Sixteen-Position Notes aside: A Minibinder on the DUF1016 N-Terminal DomainThe target is a DUF1016 N-terminal domain-containing protein from Prevotellaceae, possibly one domain of a longer chain. The binder is a minibinder of 64 residues.

Target sequence: MSRQSLIQDLRQIIEQARVRVTATANYAQTMMYWHIGERINREVHDSQRAEYGKQIVSQVATQLQEEYGKKGFETRSIRRMMQFANFFADEQIVAQAARKLSWSHFIEVLPLKDDLQREFYITTEGDG
Starting binder sequence: GVEEAVLRIMEKVKEIVSNPNVKYYGAKMTYLSPDTIELRLTIIYIDEDGEIRERTLIIRERVN

In silico complex, binder last:
């Protein structure tokens, strides 16, 4: 029946649009996480003090939670964003990859996957 | 494309760091050239003699 063909076409239109909306939101969220991590990494690097890094992460988490809500801005989430930006150091690479890869793909290779008792960051050889 | 090269690098990293002797790691992914992505993976691991070692592994994947 032509009505069944119409409904099938309409389903495809609806589902394609929903997939695109979800992909756009995922991309925006991934890139927001990257930029937050990069900006904080740059702040800590410019200070050249490891103790400052601990303090600033906690302070940033508290402030962002007050302004935007607690979900997604816990201290652990902020540290994961920092690791993300360290691992994917080139914005162009992460921006291109994030068009197809979700946040769950990226976090699979990050060192901080759960509540670790000890945090450890390895810089590349070029830090000399 | 880029996403496939990133996936291949990430799969290699997961294989390396899944070894229980690898205790810590860090990495930095950058373009080596327009057609090649490089990951510099530094691991801290326990070798066969029980000694703590640090090593940097280079993983390269072509974008195309």
């Amino acid at each position: 029946m032509s009505r069944q063909s119409l409904i099938q076409d309409l389903r495809q239109i609806i589902e394609q649009a929903r997939v695109r909306v979800t992909a756009t939101a995922n991309y925006a969220q991934t890139m927001m996480y990257w930029h937050i991590g990069e900006r904080i990494n740059r702040e800590v690097h410019d200070s050249q003090r490891a103790e400052y890094g601990k303090q600033i992460v906690s302070q940033v988490a508290t402030q962002l939670q007050e302004e935007y809500g607690k979900k997604g801005f816990e201290t652990r989430s902020i540290r994961r964003m920092m690791q993300f930006a360290n691992f994917f150091a080139d914005e162009q690479i992460v921006a291109q990859a994030a068009r197809k890869l979700s946040w769950s793909h990226f976090i699979e290779v990050l060192p901080l996957k759960d509540d670790l008792q000890r945090e450890f960051y390895i810089t590349t050889e070029g830090d000399g | 494309g880029v996403e496939e090269a990133v996936l291949r690098i990430m799969e290699k990293v997961k294989e390396i760091v899944s070894n229980p002797n690898v205790k810590y790691y860090g990495a930095k992914m950058t373009y080596l050239s327009p057609d090649t992505i490089e990951l510099r993976l530094t691991i801290i691991y326990i070798d066969e003699d029980g000694e703590i070692r640090e090593r940097t592994l280079i993983i390269r994947e072509r974008v195309n």

Every structure and every verdict on binding below is computed; none is measured.

The site on the target is largely helical and largely greasy. Phe87, Phe88, Ile93, Ala97, Phe106, Val109 and Phe120 supply most of its surface, with Lys100, His105 and Glu108 adding polarity and charge, and a loop at Leu110 and Pro111 adding exposed backbone. The binder meets it with one helix and the first two strands of its sheet. From the helix, Met10 sits among target Phe88, His105, Phe106 and Val109, while Lys14 forms a salt bridge with target Glu108. From strand 1, the side chain of Tyr25 hydrogen-bonds to the backbone of target Val109 and Leu110, and Met29 pairs backbone to backbone with target Phe87 and Ala89. From strand 2, Ile37 rests on target Ile93 and Leu39 on target Phe87.

Each mutant is compared with the parent sequence, meaning the best design so far.

1. The first mutant carries one substitution in strand 2, leucine 39 to valine. The model says it weakens the interface with the target, and the parent sequence stays as it is. Leu39 lies against target Phe87; Val39 hardly reaches it. The binder also shifts in its pose, and Lys14 loses its salt bridge with target Glu108, as Tyr25 loses its hydrogen bond to the backbone of target Val109. Valine is shorter than leucine, which probably leaves Phe87 less well covered.

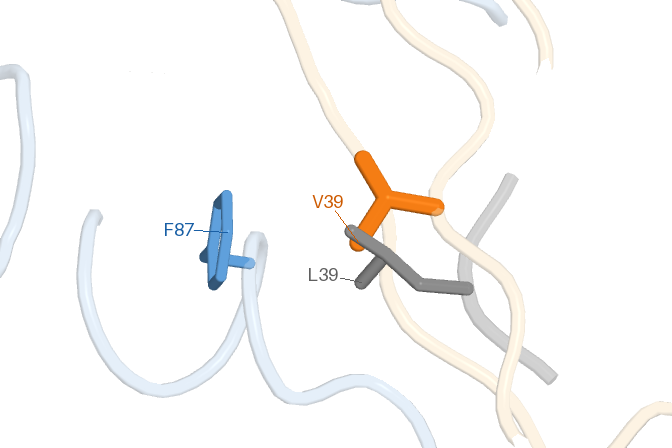
Leucine 39 to valine in the binder, old side chain gray and new one orange, beside target Phe87 in blue. Dashes in these pictures mark polar contacts in a single prediction; the text goes by what most predictions agree on, which may be fewer bonds.

2. The next substitution is glutamate 15 to serine, on the helix. Its predicted effect on binding is positive, and the mutant becomes the parent sequence. Neither residue has a steady contact with the target. Elsewhere the change is small: Met10 now touches target Leu101, a contact that Leu7 gives up. The contacts do not explain the gain.

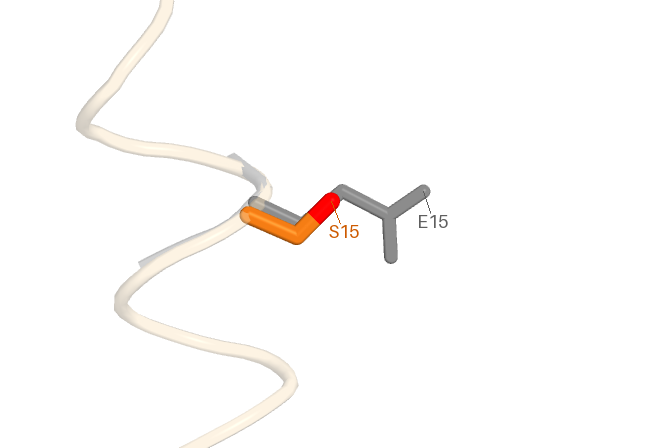
Glutamate 15 to serine in the binder, with no target residue close enough to be drawn.

3. In this mutant the substitution is lysine 14 to glutamine, also on the helix. Predicted binding deteriorates sharply against the parent sequence, which is kept. Lys14 pairs with target Glu108 and lies along target Val109. With Gln14 the prediction settles on no trustworthy pose, so there are no new contacts to compare. Glutamine is polar but uncharged and cannot form the salt bridge, a likely part of the loss.

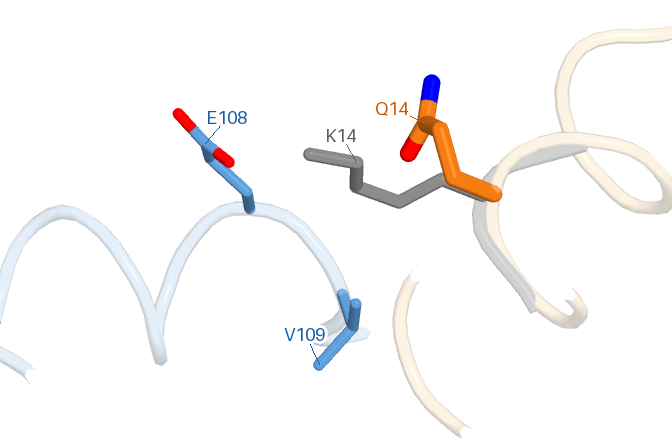
Lysine 14 to glutamine laid onto the earlier design's pose, near target Glu108 and Val109.

4. This mutant combines lysine 14 to glutamine with lysine 28 to arginine in strand 1. The model says the pair greatly weakens the interface with the target, and the parent sequence stands. Lys28 rests on target Ala89 in the parent; the mutant again has no reliable pose. Since the glutamine alone is predicted to do comparable harm, the pair says little about arginine at 28, except that it brings no rescue.

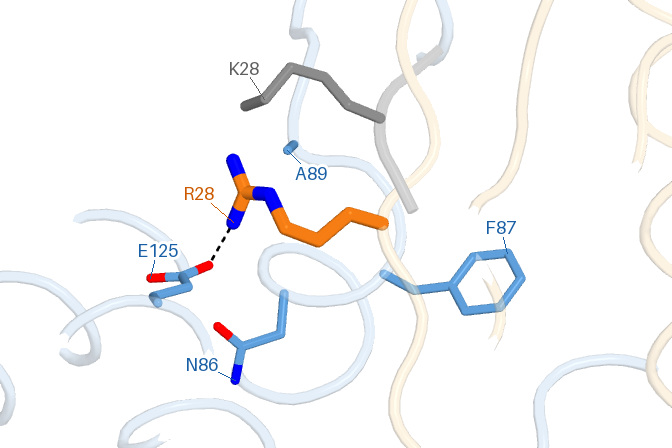
Lysine 28 to arginine in the binder, near target Asn86, Phe87, Ala89 and Glu125.

5. Two substitutions come together here: glutamate 3 to valine on the helix and isoleucine 37 to phenylalanine in strand 2. Their predicted effect on binding is strongly negative, and the mutant is set aside. Both new residues keep their old neighbors, Val3 on target Lys100 and Phe37 on target Ile93. The losses lie elsewhere: Tyr25 no longer touches target Val109 or hydrogen-bonds to its backbone. Phenylalanine's extra bulk may push the strand out of register with the site, though the pair cannot show which substitution is at fault.

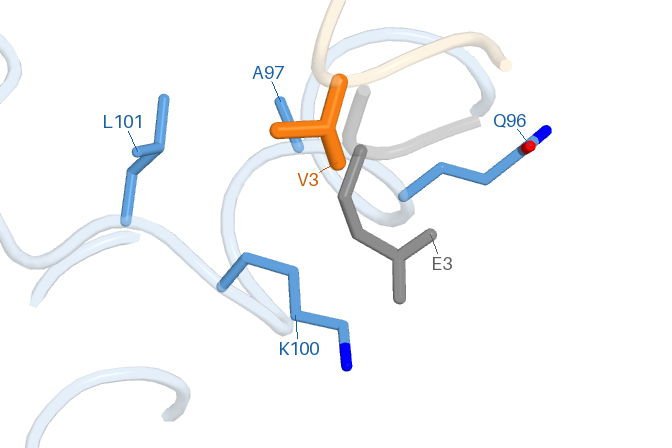
Glutamate 3 to valine in the binder, near target Gln96, Ala97, Lys100 and Leu101.

6. The substitution is tyrosine 25 to tryptophan, in strand 1. Binding is predicted to be far worse than for the parent sequence, which remains in place. Tyr25 hydrogen-bonds to the backbone of target Val109 and Leu110 and packs against both, as well as Pro111. Trp25 keeps Pro111 and adds Phe87, but both hydrogen bonds go. A new salt bridge between binder Glu3 and target Lys100 does not make up for it. Tryptophan is larger and has no hydroxyl, so it probably cannot replace what tyrosine does here.

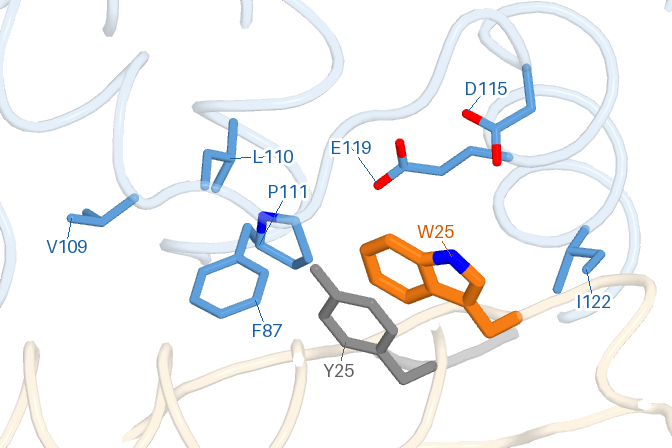
Tyrosine 25 to tryptophan in the binder, among target Phe87, Val109, Leu110, Pro111, Asp115, Glu119 and Ile122.

7. This mutant pairs alanine 27 to glycine in strand 1 with leucine 39 to valine in strand 2. The model says the two together strengthen the interface with the target, and the mutant becomes the parent sequence. Gly27 has only slight contact with target Asn86 and Phe87, yet Val39 now packs on Phe87, and Val13 from the helix joins it there. Two smaller side chains may let the binder settle more closely around that ring. The same valine is predicted to be harmful alone in the starting design, but the parent differs here at position 15 too, so the credit cannot be given to glycine outright.

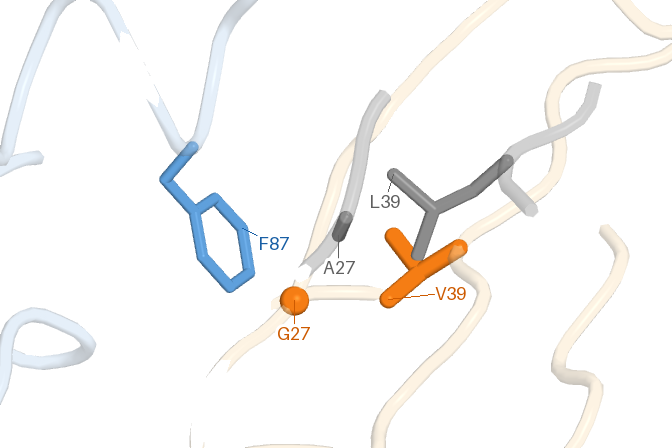
Alanine 27 to glycine and leucine 39 to valine in the binder, around target Phe87.

8. The substitutions are methionine 10 to glutamate on the helix and tyrosine 24 to methionine in strand 1. Their joint predicted effect on binding is strongly negative, and the parent sequence holds. Met10 sits among target Phe88, His105, Phe106 and Val109, whereas Tyr24 only grazes the target near Phe120. No dependable pose emerges for the mutant. A charged glutamate suits such a greasy pocket poorly and may be the larger problem, but the two are not separated.

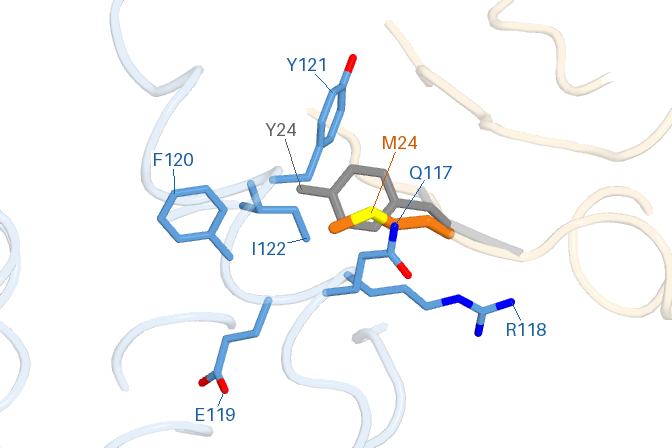
Tyrosine 24 to methionine laid onto the earlier design's pose, near target Gln117, Arg118, Glu119, Phe120, Tyr121 and Ile122.

9. Four substitutions are made at once: valine 2 to leucine, methionine 10 to valine, valine 22 to glutamine and tyrosine 24 to tryptophan. Predicted binding deteriorates greatly, and the parent sequence is retained. Val2 packs on target Ile93 and Gln96, and Met10 fills the pocket described above; Val22, in a loop, has no steady contact. The mutant's pose is too uncertain to read. Valine is shorter than methionine and may leave that pocket underfilled, though any of the four could contribute.

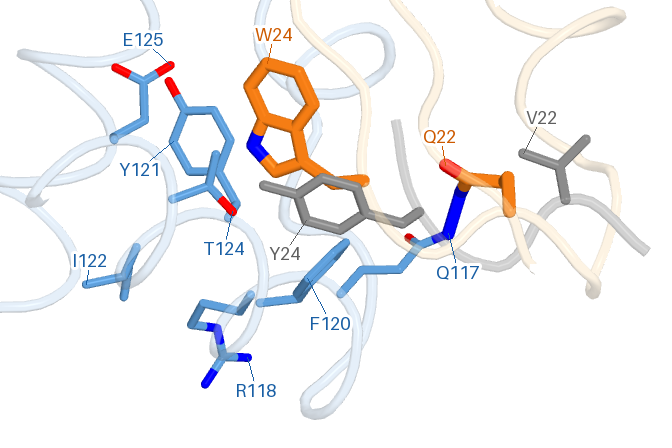
Tyrosine 24 to tryptophan and valine 22 to glutamine in the binder, near target Gln117, Arg118, Phe120, Tyr121, Ile122, Thr124 and Glu125.

10. This mutant has glutamate 3 to aspartate, lysine 28 to arginine, threonine 30 to phenylalanine and glutamate 54 to isoleucine. The model says the set greatly weakens the interface with the target, so nothing is carried forward. Glu3 lies on target Ala97 and Lys100, Lys28 on target Ala89, and Thr30 only brushes Ala89 and Ile93; Glu54 has no steady contact. The new pose cannot be trusted. Phenylalanine is much bulkier than threonine and may not fit, but the set hides each residue's share.

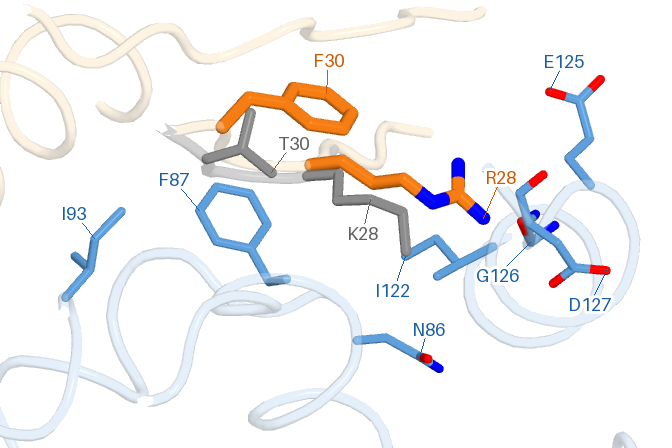
Lysine 28 to arginine and threonine 30 to phenylalanine laid onto the earlier design's pose, near target Asn86, Phe87, Ile93, Ile122, Glu125, Gly126 and Asp127.

11. The single substitution is tyrosine 31 to phenylalanine, in strand 1. Its predicted effect on binding is strongly negative, and the parent sequence does not change. Tyr31 packs on target Asp90 and Ile93; Phe31 keeps only Ile93. Meanwhile Tyr25 loses both hydrogen bonds to the target backbone, and Met10 loses His105. Glu3 gains a salt bridge with target Lys100, evidently too little to compensate. The loss of Tyr25's bonds is the likeliest cost.

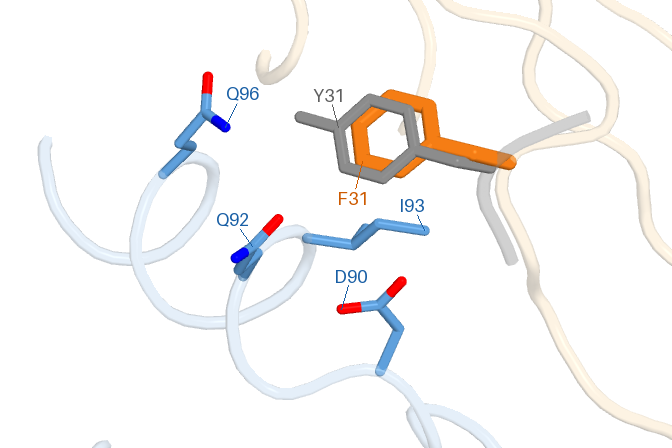
Tyrosine 31 to phenylalanine in the binder, near target Asp90, Gln92, Ile93 and Gln96.

12. Here valine 2 becomes glutamate, valine 13 alanine, lysine 28 histidine and tyrosine 31 glutamate. Binding is predicted to be far worse than for the parent sequence, which is kept. In the parent, Val2 covers target Ile93 and Gln96, Val13 covers Phe87 and Val109, Lys28 lies on Ala89, and Tyr31 on Asp90 and Ile93. The mutant yields no dependable pose. Glu31 would bring a negative charge toward target Asp90, a plausible source of repulsion, though no single substitution can be blamed.

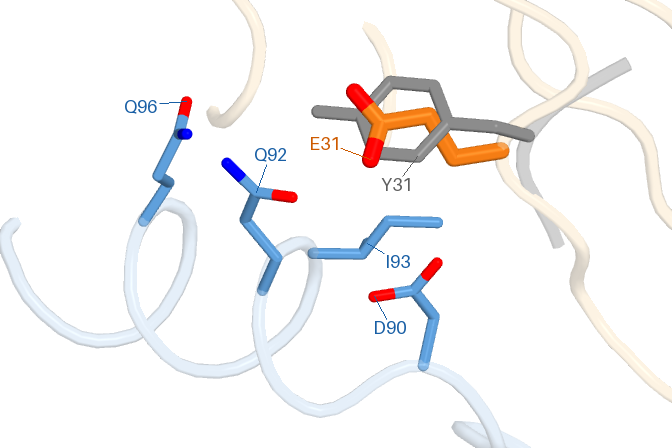
Tyrosine 31 to glutamate laid onto the earlier design's pose, near target Asp90, Gln92, Ile93 and Gln96.

13. Isoleucine 37 to phenylalanine is now made alone. The model says it greatly weakens the interface with the target, and the parent sequence stays. Phe37 still packs on target Ile93, but Met29 lets go of that residue, Lys14 leaves target Val109, and Tyr25 loses its hydrogen bond to the Val109 backbone. The larger ring probably crowds its neighbors at Ile93.

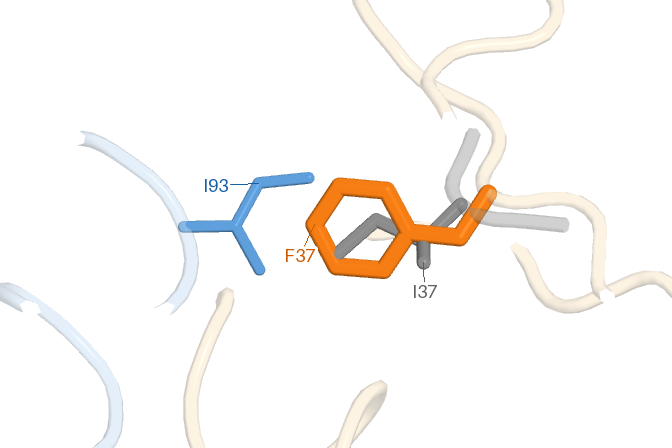
Isoleucine 37 to phenylalanine in the binder, beside target Ile93.

14. This mutant combines serine 15 to glutamate, tyrosine 24 to alanine, glycine 26 to lysine and tyrosine 31 to phenylalanine. The set's predicted effect on binding is positive, and it becomes the parent sequence. Glu15 is again without a steady contact, and Ala24 only grazes target Leu116. Gly26 had little contact, but Lys26 packs on target Phe120, Tyr121 and Thr124 and hydrogen-bonds to Thr124, both side chain and backbone. Phe31 now touches Asp90, Gln92 and Ile93. Lysine's long, polar-tipped side chain plausibly helps most, though the four are not tested apart.

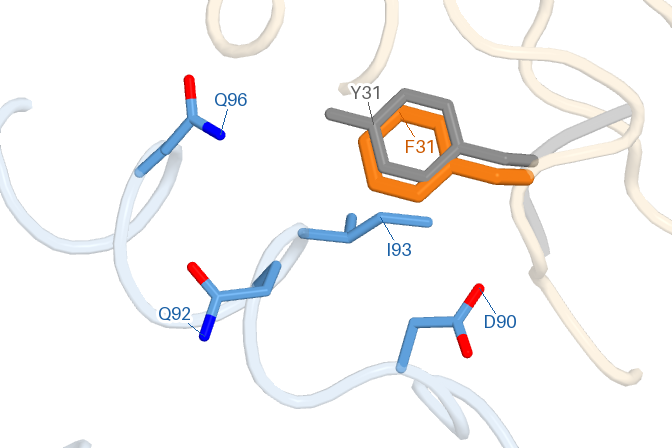
Tyrosine 31 to phenylalanine in the binder, near target Asp90, Gln92, Ile93 and Gln96.

15. The substitutions are valine 13 to alanine, glycine 27 to aspartate, lysine 28 to glutamine and isoleucine 44 to valine. Together they are predicted to make binding far worse, and the parent sequence remains. Val13 packs on target Phe87 and Val109, Lys28 on Ala89 and Ile44 on Phe120, while Gly27 lies lightly by Asn86 and Phe87. The pose is again unreliable. A charged aspartate beside Phe87 is a poor match and may contribute, as may the trimmed valine and isoleucine.

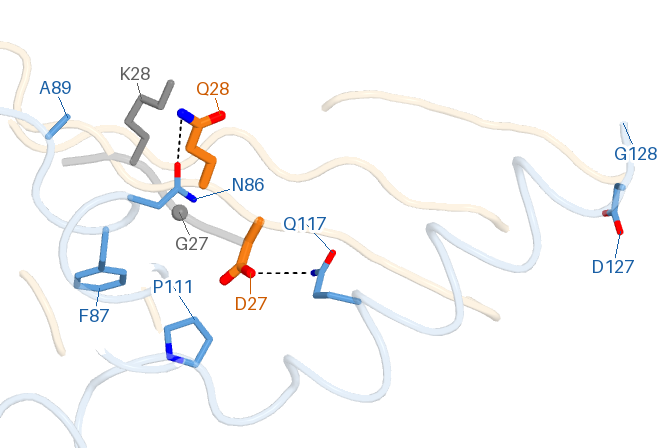
Lysine 28 to glutamine and glycine 27 to aspartate in the binder, near target Asn86, Phe87, Ala89, Pro111, Gln117, Asp127 and Gly128.

16. The substitution is lysine 26 to glutamate, in strand 1. The model says it greatly weakens the interface with the target, and the parent sequence is kept. Every contact of Lys26 with target Phe120, Tyr121 and Thr124 disappears, including the hydrogen bonds, and Glu26 finds no steady partner. Lys28 gains a hydrogen bond to the backbone of target Asn86, which does not offset the loss. Glutamate is shorter and oppositely charged, so it probably cannot reach or suit the same spot.

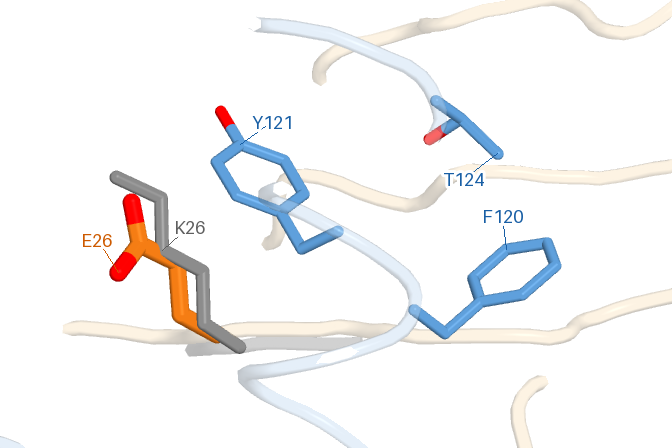
Lysine 26 to glutamate in the binder, near target Phe120, Tyr121 and Thr124.

The overall best is the mutant from paragraph 14, predicted to bind far better than the starting design. It differs from that design by Ala24, Lys26, Gly27, Phe31 and Val39; position 15 is glutamate again.

Final binder sequence: GVEEAVLRIMEKVKEIVSNPNVKAYKGKMTFLSPDTIEVRLTIIYIDEDGEIRERTLIIRERVN

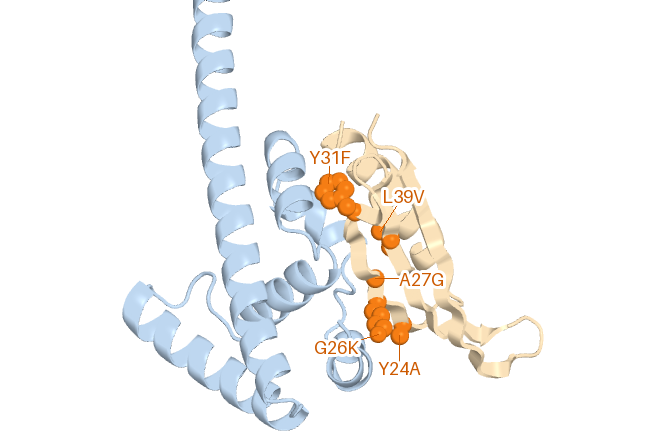
The whole final complex, target pale blue and binder pale orange, with the side chains that differ from the start as orange spheres.

What this target wants, as far as the predictions go, is a greasy helix face with one well-placed positive charge, and a first strand that holds the target's backbone. On the helix, they favor lysine at 14, opposite target Glu108; neutral glutamine fails there even alone. They also favor keeping methionine at 10 and valine at 2 and 13, although replacements at these positions were only tried in groups.

In strand 1, tyrosine at 25 looks central. Tryptophan fails in its place, and several other weakened mutants also lose one or both of its hydrogen bonds. Lysine at 26 is favored clearly over glutamate, while its advantage over glycine is seen only within a group. An aromatic residue suits position 31, but phenylalanine fails alone and succeeds only in company. Lysine at 28 is the safer choice, since arginine, histidine and glutamine appear only in failing groups.

Around target Phe87, small residues at 27 and 39 work as a pair, whereas valine at 39 alone does not help the starting design. At 37, isoleucine is preferred and phenylalanine is best avoided. Position 15 has no steady contact and gives no clear rule. Above all, the predictions advise against acidic side chains facing the greasy surface or target Asp90, and against added bulk where the strands already fit.